# Fitting an antibody to a cysteine- and arginine-rich site

Arginines invite acidic partners, while cysteines, proline and exposed backbone ask for a close fit. This site on a DUF951 domain-containing protein from Aminiphilus mixes them all, so an antibody Fv had to balance charge against shape. Every structure and outcome here is a model's prediction, untested by experiment.

Target: MSAKMGYYRNPIEPGTLLELKKKHPCGSRIWEVVRVGVLIRVRCRVCGRCLDMEPLALRSAVLGEAEK

Starting Fv: VH: EVQLVESGGGLIQPGGSLRLSCSASEFTFDDDRLTWVRQAPGKGLEWVSIIATEELISYADSVKGRFSISRDDSRNTLYLQMNSLRAEDTAVYYCARDSVYSYDSGSFEAFDIWGQGTMVTVSS VL: QSALTQPPSASGSPGQSVTISCTGTRSDIGDDIYVSWYQQHPGKAPKLIISEDSIRPSGVPARFSGSKSGNRASLTVSGLQTEDEADYYCSSMIKGTSAYVFGTGTKVTVL

A model of the two together, with the target as the first chain:
């Protein structure tokens, strides 16, 4: 699990579901990767709010993968 | 200047329909969430509806089944279709934006851009 | 009621502080749910002044501050000025949804 190595190492592509450390305003921590580029955009599965993160910042914030 | 402008309000009889529009200028909706909030004369703010994607839409109980929110990002426009209008739907209708949150620039979890509102009057 | 509860009014003299409460349930307000605050002058659209319980958007004066404990949020306006006379609304998402709720509103009067 990436927590033991300090960051998440698995492929990140559109459709990937991630649990992130930072709480979302709606109380959910489950995010779907929407777009991968210079920044990675993730969307909350519950309320649809989007968050832009640098790739390494995102990998450091992941608690784990979530099931589809 | 970044703006939202509502239109389509007016006087309508009970049971009638209206479609409100909200157009953005000097920004594009992109992945922003878009909302309608109304305010009856002399009353407080009441949340009406929000759209993130076509699969992520919510309505207040008071309008569910009568109102339909939609967005056309190619026209940079948000819509509210209001059917079966009642006297209690009389209000100024505002649209508002909830922008994409940037982890390193702070938070915009709430409605940071509002339009000036359009008045809907439902009366016989 | 589904609205967040606020006092209907609050007042203070110029230079003093006014604190407005906003109370809801744990599903409306709690450790996991953030509260925002809006200022509305008569005849104008609301303006965001506090997000994420205590964060001021760019351009909002430092005399506006927010806090939250349990299911109660507070907005404090310190160094009260005449232009702070307005209606103030809290708002939150309902936990586990994309739905929102606004507070009942507080009219602040500057004496």
């Amino acid at each position: 699990m990436s927590a033991k190595m300090g960051y998440y190492r698995n492929p990140i592509e559109p459709g990937t579901l991630l649990e992130l450390k930072k709480k979302h305003p709606c109380g959910s921590r489950i995010w779907e990767v929407v777009r991968v580029g210079v920044l990675i955009r993730v969307r909350c599965r519950v309320c649809g709010r989007c968050l832009d993160m640098e790739p390494l910042a995102l990998r450091s914030a992941v608690l784990g993968e979530a099931e589809k | 200047e970044v703006q939202l402008v509502e239109s389509g309000g007016g006087l309508i009889q009970p049971g009638g329909s209206l479609r409100l529009s909200c157009s953005a200028s000097e920004f594009t909706f992109d992945d922003d969430r878009l909302t309608w909030v109304r305010q009856a004369p002399g009353k407080g703010l009441e949340w009406v509806s929000i759209i993130a994607t076509e699969e992520l839409i919510s309505y207040a109980d008071s309008v569910k089944g009568r109102f339909s929110i939609s967005r056309d990002d190619s026209r940079n426009t948000l819509y509210l279709q209001m059917n079966s209008l009642r006297a209690e739907d009389t209000a100024v209708y505002y649209c508002a934006r909830d922008s994409v949150y940037s982890y390193d620039s702070g938070s915009f979890e709430a409605f940071d851009i509002w339009g000036q509102g359009t008045m809907v009057t439902v009366s016989s | 009621q589904s609205a967040l509860t606020q006092p209907p009014s609050a007042s203070g003299s110029p230079g003093q502080s006014v604190t407005i409460s906003c109370t809801g349930t744990r599903s409306d307000i709690g450790d996991d749910i953030y509260v925002s605050w809006y200022q509305q002058h008569p005849g104008k659209a609301p303006k965001l002044i506090i997000s994420e319980d205590s964060i001021r958007p760019s351009g909002v004066p430092a005399r506006f501050s927010g806090s939250k404990s349990g299911n109660r949020a507070s907005l404090t306006v310190s160094g009260l000025q005449t232009e702070d006379e307005a209606d103030y609304y809290c708002s939150s998402m309902i936990k586990g949804t994309s739905a929102y709720v606004f507070g009942t509103g507080t009219k602040v009067t500057v004496l």

Numbering is sequential along each chain. Antibody residues carry VH or VL; unlabelled residues are the target's. Each variant was built from, and compared with, the incumbent, the best design so far.

## VH tyrosine 101 to threonine, tyrosine 103 to glutamate, phenylalanine 108 to isoleucine; VL glycine 96 to serine

In CDR-H3, VH Tyr101 made backbone hydrogen bonds with Cys50 and Asp52, VH Tyr103 bonded to Asp52 and lay against Lys22, Leu51 and Met53, and VH Phe108 grazed Arg49. In CDR-L3, VL Gly96 paired backbones with Cys26.

The swaps were computed to be neutral and were dropped. VH Thr101 kept only the Asp52 bond and VH Glu103 lost most contact, but VH Ile108 gained a backbone bond to Arg49 and VL Ser96 held Cys26. Gains and losses may have cancelled.

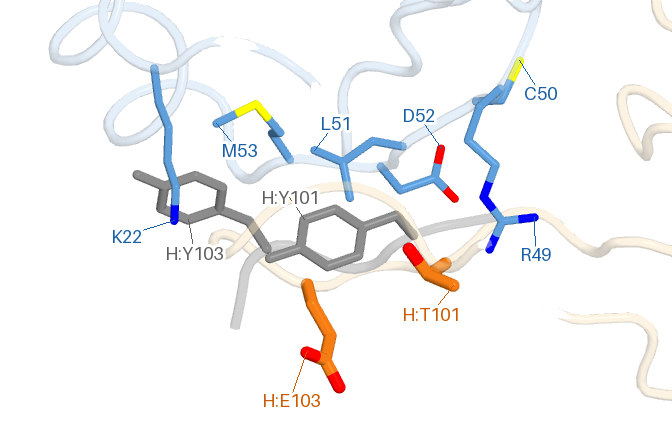
VH tyrosine 101 to threonine and tyrosine 103 to glutamate near Cys50, Leu51 and Asp52, with old side chains gray, new ones orange and target residues blue. Throughout, dashed lines are the polar contacts of just the one model drawn; only those that persist from model to model count as bonds in the text.

## VH glutamate 109 to methionine; VL glycine 30 to arginine

VH Glu109, in CDR-H3, had a backbone hydrogen bond to Arg49; VL Gly30, in CDR-L1, made no lasting contact.

Computed to be favorable, this pair became the incumbent. VH Met109 settled against Pro25 and Arg49, while VL Arg30 stayed clear of the target. The flexible, nonpolar methionine was the likelier contributor, though this variant could not separate them.

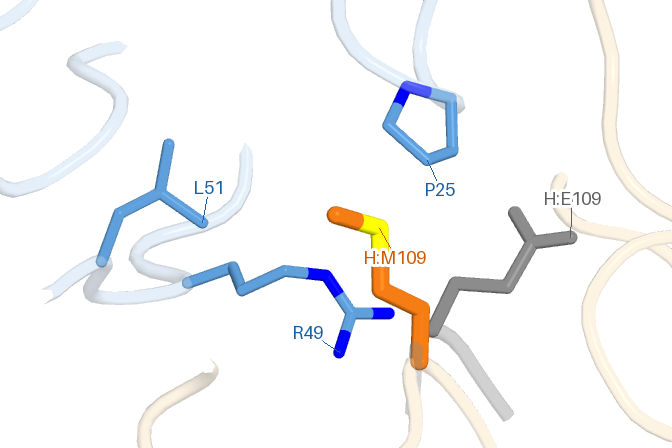
VH glutamate 109 to methionine, with Pro25, Arg49 and Leu51.

## VL glycine 96 to aspartate

VL Gly96 met Cys26 backbone to backbone.

Aspartate was computed to be unfavorable. The bond survived, but VH Arg33 stopped resting against Cys47. Since serine had seemed tolerable here, the charge or extra bulk probably suited the cysteine loop poorly.

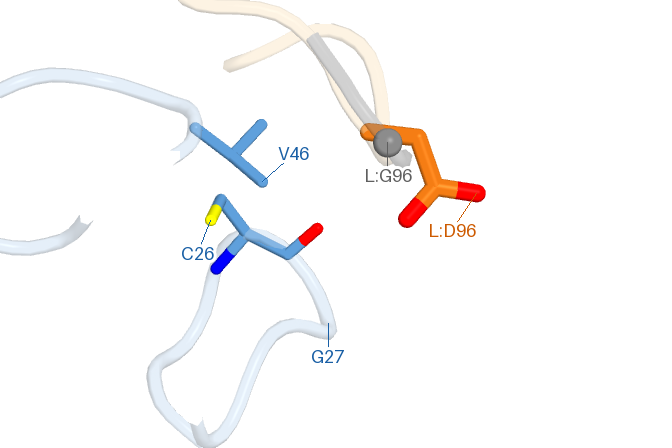
VL glycine 96 to aspartate, with Cys26, Gly27 and Val46.

## VH tyrosine 101 to phenylalanine, serine 102 to threonine; VL aspartate 32 to arginine, tyrosine 34 to arginine

VH Tyr101 held the Cys50 and Asp52 backbone and touched Leu51, and VH Ser102 brushed Asp52. In CDR-L1, VL Asp32 skimmed His24 and Pro25, and VL Tyr34 leaned on Pro25.

The set was computed to be strongly unfavorable. VH Phe101 lost the backbone bonds, VL Arg34 left Pro25, and VL Arg32 sat near the positive Lys23. Repulsion and broken strand pairing were both plausible causes.

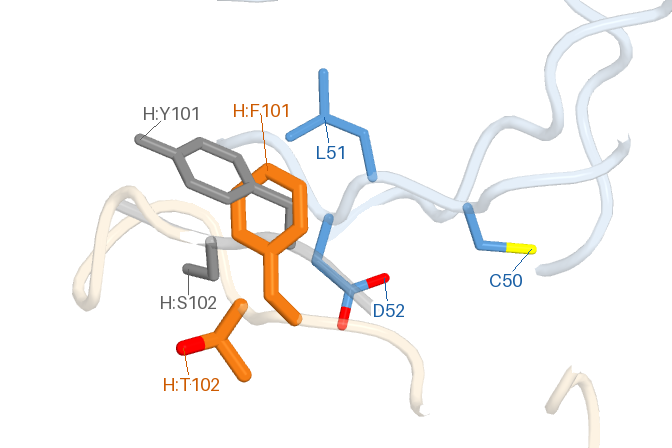
VH tyrosine 101 to phenylalanine and serine 102 to threonine, with Cys50, Leu51 and Asp52.

## VL methionine 93 to glutamine

VL Met93, in CDR-L3, lay against Cys26 and Cys47.

This swap was computed to be favorable and joined the incumbent. VL Gln93 kept both cysteine contacts and added a hydrogen bond to Arg49. Similar in length to methionine, it apparently filled the same space while offering arginine an amide oxygen.

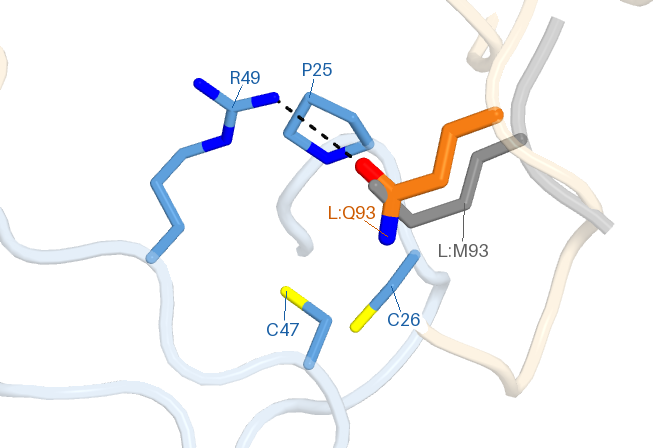
VL methionine 93 to glutamine, with Pro25, Cys26, Cys47 and Arg49.

## VH aspartate 104 to asparagine; VL isoleucine 33 to serine

VH Asp104, in CDR-H3, had no stable partner, and VL Ile33 only grazed Pro25.

The computed outcome was neutral, so the incumbent stayed. Neither replacement engaged further, suggesting peripheral positions. VL Arg30 gained a hydrogen bond to the Pro25 backbone, without evident benefit.

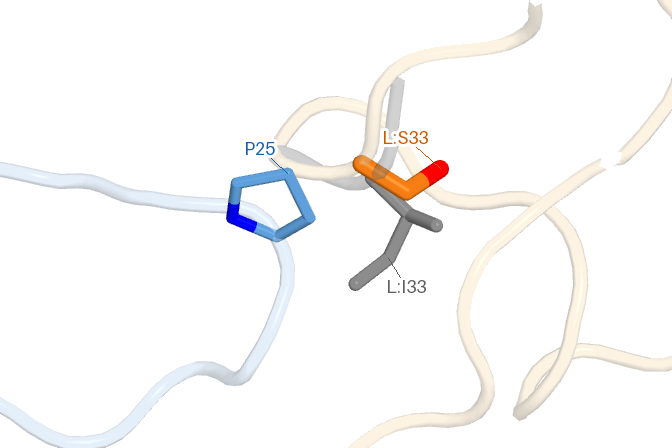
VL isoleucine 33 to serine, beside Pro25.

## VH methionine 109 to glutamate

VH Met109 now spanned His24, Pro25 and Arg49.

Restoring glutamate alone was computed to be unfavorable. It merely brushed Arg49, and new contacts from VH Tyr103 and VH Phe108 did not compensate. This isolated methionine's value, which probably lay in covering the proline and the arginine's hydrocarbon stem.

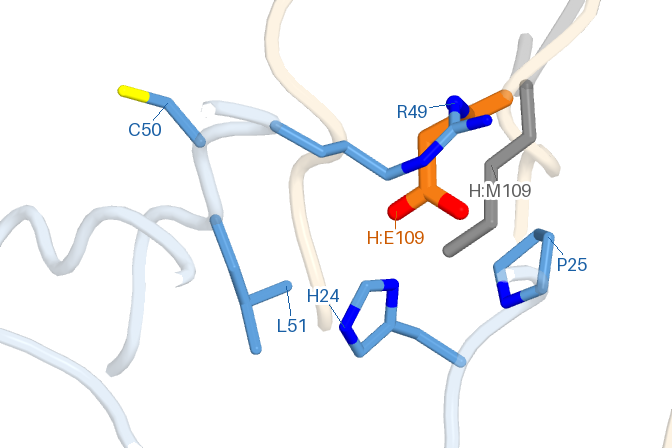
VH methionine 109 to glutamate, with His24, Pro25 and Arg49.

## VL tyrosine 34 to glutamine, serine 98 to alanine

VL Tyr34 rested on Pro25, and VL Ser98, in CDR-L3, on Cys47.

The pair was computed to make little difference and was not kept. Both contacts persisted, so neither the ring nor the serine hydroxyl appeared essential.

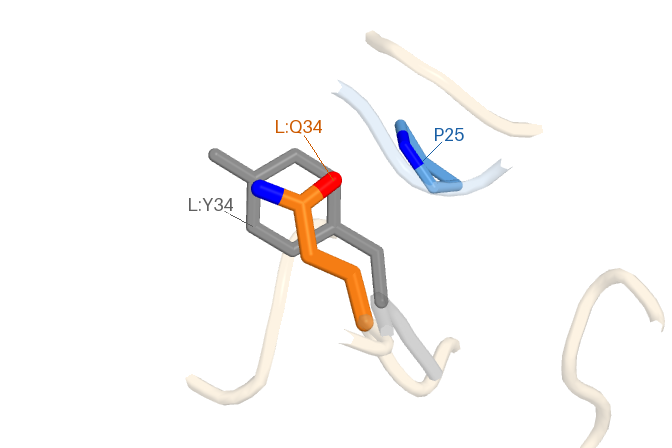
VL tyrosine 34 to glutamine, beside Pro25.

## VH leucine 56 to isoleucine, aspartate 104 to asparagine; VL tyrosine 34 to glutamine, glycine 96 to serine

VH Leu56, in CDR-H2, skimmed Arg43 through Val46 and Gly48, while VH Asp104 was unengaged. VL Tyr34 touched Pro25, and VL Gly96 bonded to Cys26.

Together these were computed to be favorable, and all entered the incumbent. VH Ile56 fitted against Cys47 and Gly48, VH Asn104 hydrogen-bonded to Glu54, and the VL contacts held. The other three swaps had appeared in neutral variants, which pointed to isoleucine's branched shape without proving it.

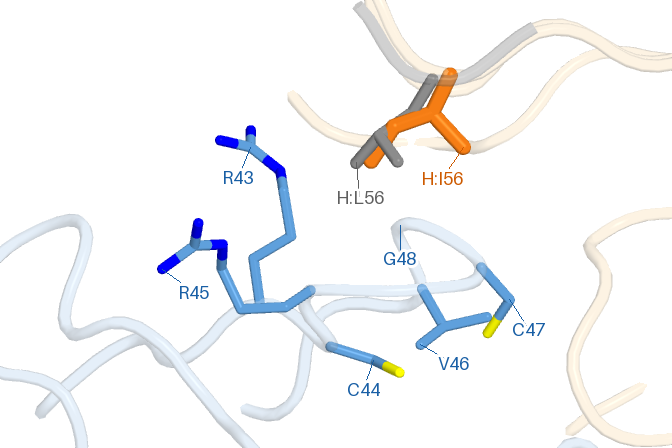
VH leucine 56 to isoleucine, with Arg43 through Gly48.

## VH arginine 33 to asparagine, tyrosine 103 to alanine

VH Arg33, in CDR-H1, bonded to the Cys47 backbone and lay along Cys47, Gly48 and Arg49, despite sharing the last one's charge. VH Tyr103 touched Lys22.

Shortening both was computed to be unfavorable. VH Asn33 kept only the hydrogen bond, VH Ala103 reached nothing, and VH Met109 lost His24. The lost surface probably outweighed any relief from repulsion.

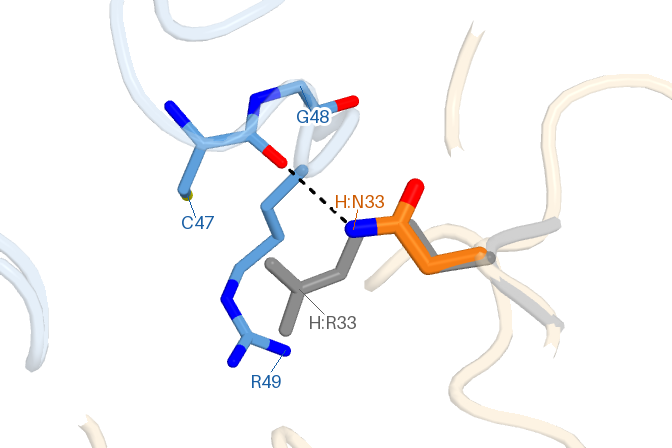
VH arginine 33 to asparagine, with Cys47, Gly48 and Arg49.

## VH asparagine 104 to aspartate

VH Asn104 was hydrogen-bonded to Glu54.

The reversal was computed to be neutral, and asparagine stayed. That bond vanished, as did the contact between VH Tyr103 and Lys22, implying that neither mattered much.

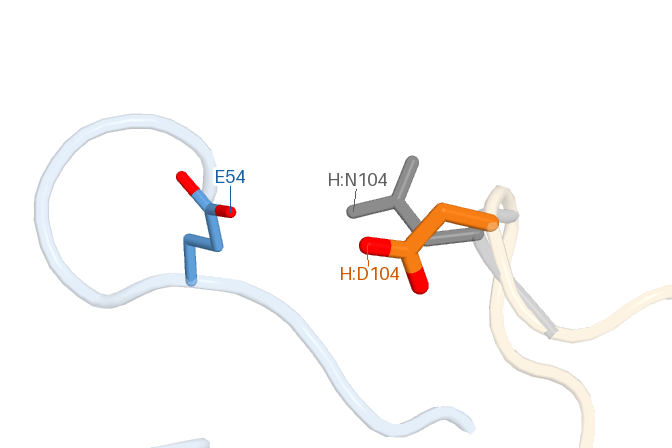
VH asparagine 104 to aspartate, beside Glu54.

## VH alanine 52 to glycine

VH Ala52, in CDR-H2, sat against Gly48.

Removing its methyl group was computed to be unfavorable. The contact disappeared, presumably leaving a gap that Gly48, with no side chain, could not fill.

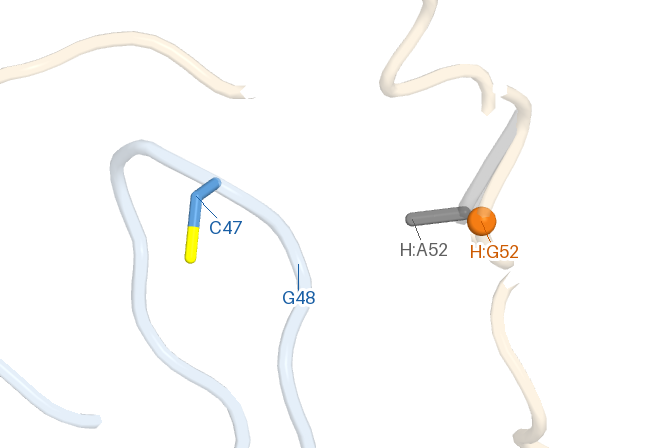
VH alanine 52 to glycine, with Cys47 and Gly48.

## VH valine 100 to proline; VL serine 96 to glycine, threonine 97 to serine, serine 98 to threonine

VH Val100, in CDR-H3, touched Arg41, Cys50, Leu51 and Asp52. VL Ser96 bonded to Cys26, VL Thr97 brushed Cys26, Val46 and Cys47, and VL Ser98 met Cys47.

The combination was computed to be unfavorable. The swapped VL residues kept their contacts, but VH Pro100 lost Leu51 and Asp52, and contacts with Lys22, His24 and Cys47 slipped elsewhere. Proline may have distorted CDR-H3, though it was not tested alone.

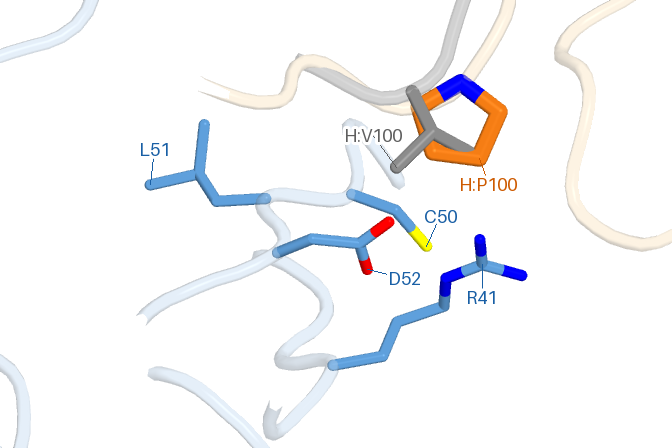
VH valine 100 to proline, with Arg41, Cys50, Leu51 and Asp52.

## VH alanine 52 to threonine

The methyl group of VH Ala52 faced Gly48.

Threonine was computed to be strongly unfavorable. It still touched Gly48, so the contacts did not explain the drop. Given the glycine result, the space may fit a methyl group and little more.

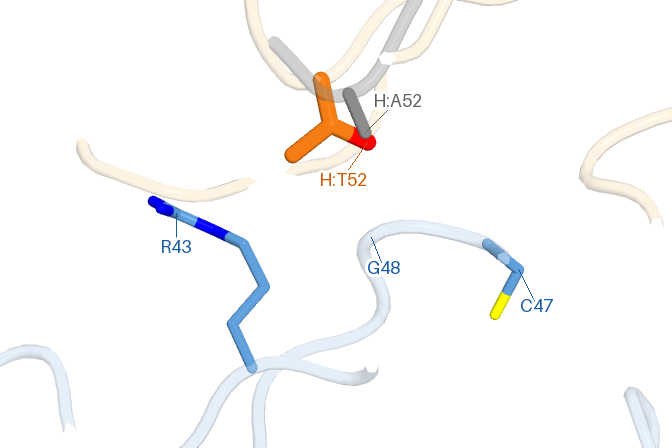
VH alanine 52 to threonine, with Arg43, Cys47 and Gly48.

## VH threonine 53 to aspartate, methionine 109 to glutamate; VL glutamine 93 to methionine, threonine 97 to serine

VH Thr53 lay against Arg43, and VH Met109 covered His24, Pro25 and Arg49. VL Gln93 touched Pro25 and both Cys26 and Cys47 while bonding to Arg49; VL Thr97 grazed those cysteines and Val46.

This variant was computed to be strongly unfavorable. VH Asp53 formed salt bridges with Arg43 and Arg45, and VH Glu109 with Arg49. However, VH Glu109 lost His24 and Pro25, and VL Met93 lost Pro25 and the hydrogen bond. Undoing two earlier gains likely cost more than the ion pairs repaid.

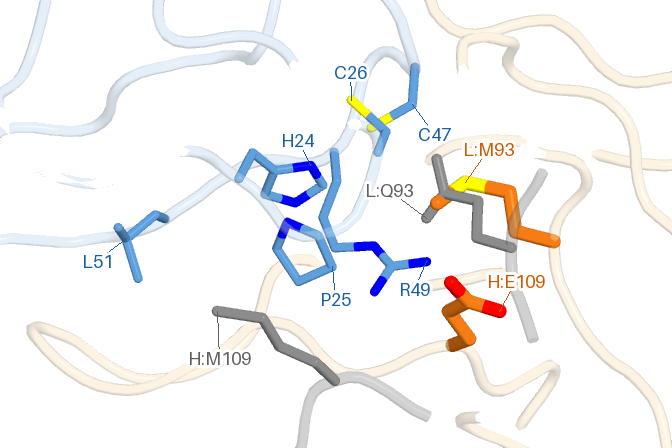
VL glutamine 93 to methionine and VH methionine 109 to glutamate, with His24, Pro25, Cys26, Cys47 and Arg49.

## VH aspartate 31 to tryptophan; VL threonine 97 to tryptophan

VH Asp31, in CDR-H1, formed salt bridges with Arg41 and Arg43 and touched Cys50. VL Thr97 lightly met Cys26, Val46 and Cys47.

The tryptophans were computed to be strongly unfavorable. VH Trp31 covered Val34, Arg41, Arg43 and Cys50 but gave up the salt bridges, and VL Trp97 pressed against the residues threonine had brushed. VH Arg33, VH Val100 and VH Tyr103 each lost contact, so both crowding and lost charge pairing may have hurt.

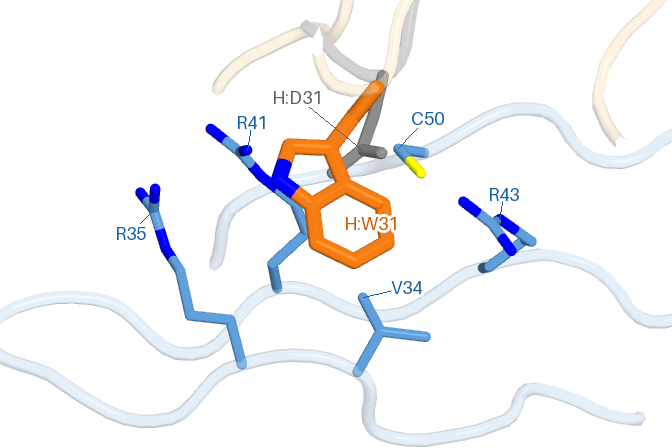
VH aspartate 31 to tryptophan, with Val34, Arg35, Arg41, Arg43 and Cys50.

## What this target wants

The best design was the ninth variant, computed to be far more favorable than the start, with a confidently predicted interface. It carried VH Ile56, Asn104 and Met109, and VL Arg30, Gln34, Gln93 and Ser96.

Final Fv: VH: EVQLVESGGGLIQPGGSLRLSCSASEFTFDDDRLTWVRQAPGKGLEWVSIIATEEIISYADSVKGRFSISRDDSRNTLYLQMNSLRAEDTAVYYCARDSVYSYNSGSFMAFDIWGQGTMVTVSS VL: QSALTQPPSASGSPGQSVTISCTGTRSDIRDDIQVSWYQQHPGKAPKLIISEDSIRPSGVPARFSGSKSGNRASLTVSGLQTEDEADYYCSSQIKSTSAYVFGTGTKVTVL

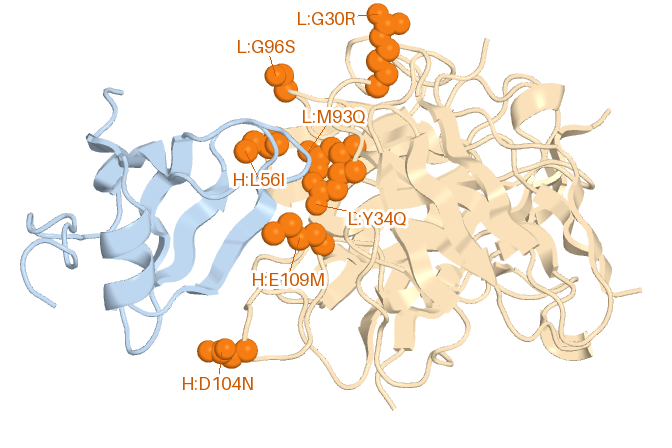
The final complex, with the target pale blue, the Fv pale orange and changed side chains as orange spheres.

The predictions favored different chemistry on different parts of the site. Arg35, Arg41 and Arg43 paired with the acids VH Asp30 and Asp31. Arg49 already had VH Asp98 and VL Tyr100 as partners, and did best with nonpolar VH Met109 and the amide of VL Gln93 added. Around Cys47 and Gly48, the clearest preference was for the small VH Ala52, with weaker evidence for branched VH Ile56 and long VH Arg33. VH Val100 and Tyr101 held the Cys50 to Asp52 strand, while a small, uncharged VL residue 96 suited Cys26.

The predictions argued against an acid at VH 109 or VL 96, and against glycine or threonine at VH 52. Less directly, they discouraged positive charge near Lys23, proline at VH 100, and tryptophan at VH 31 or VL 97.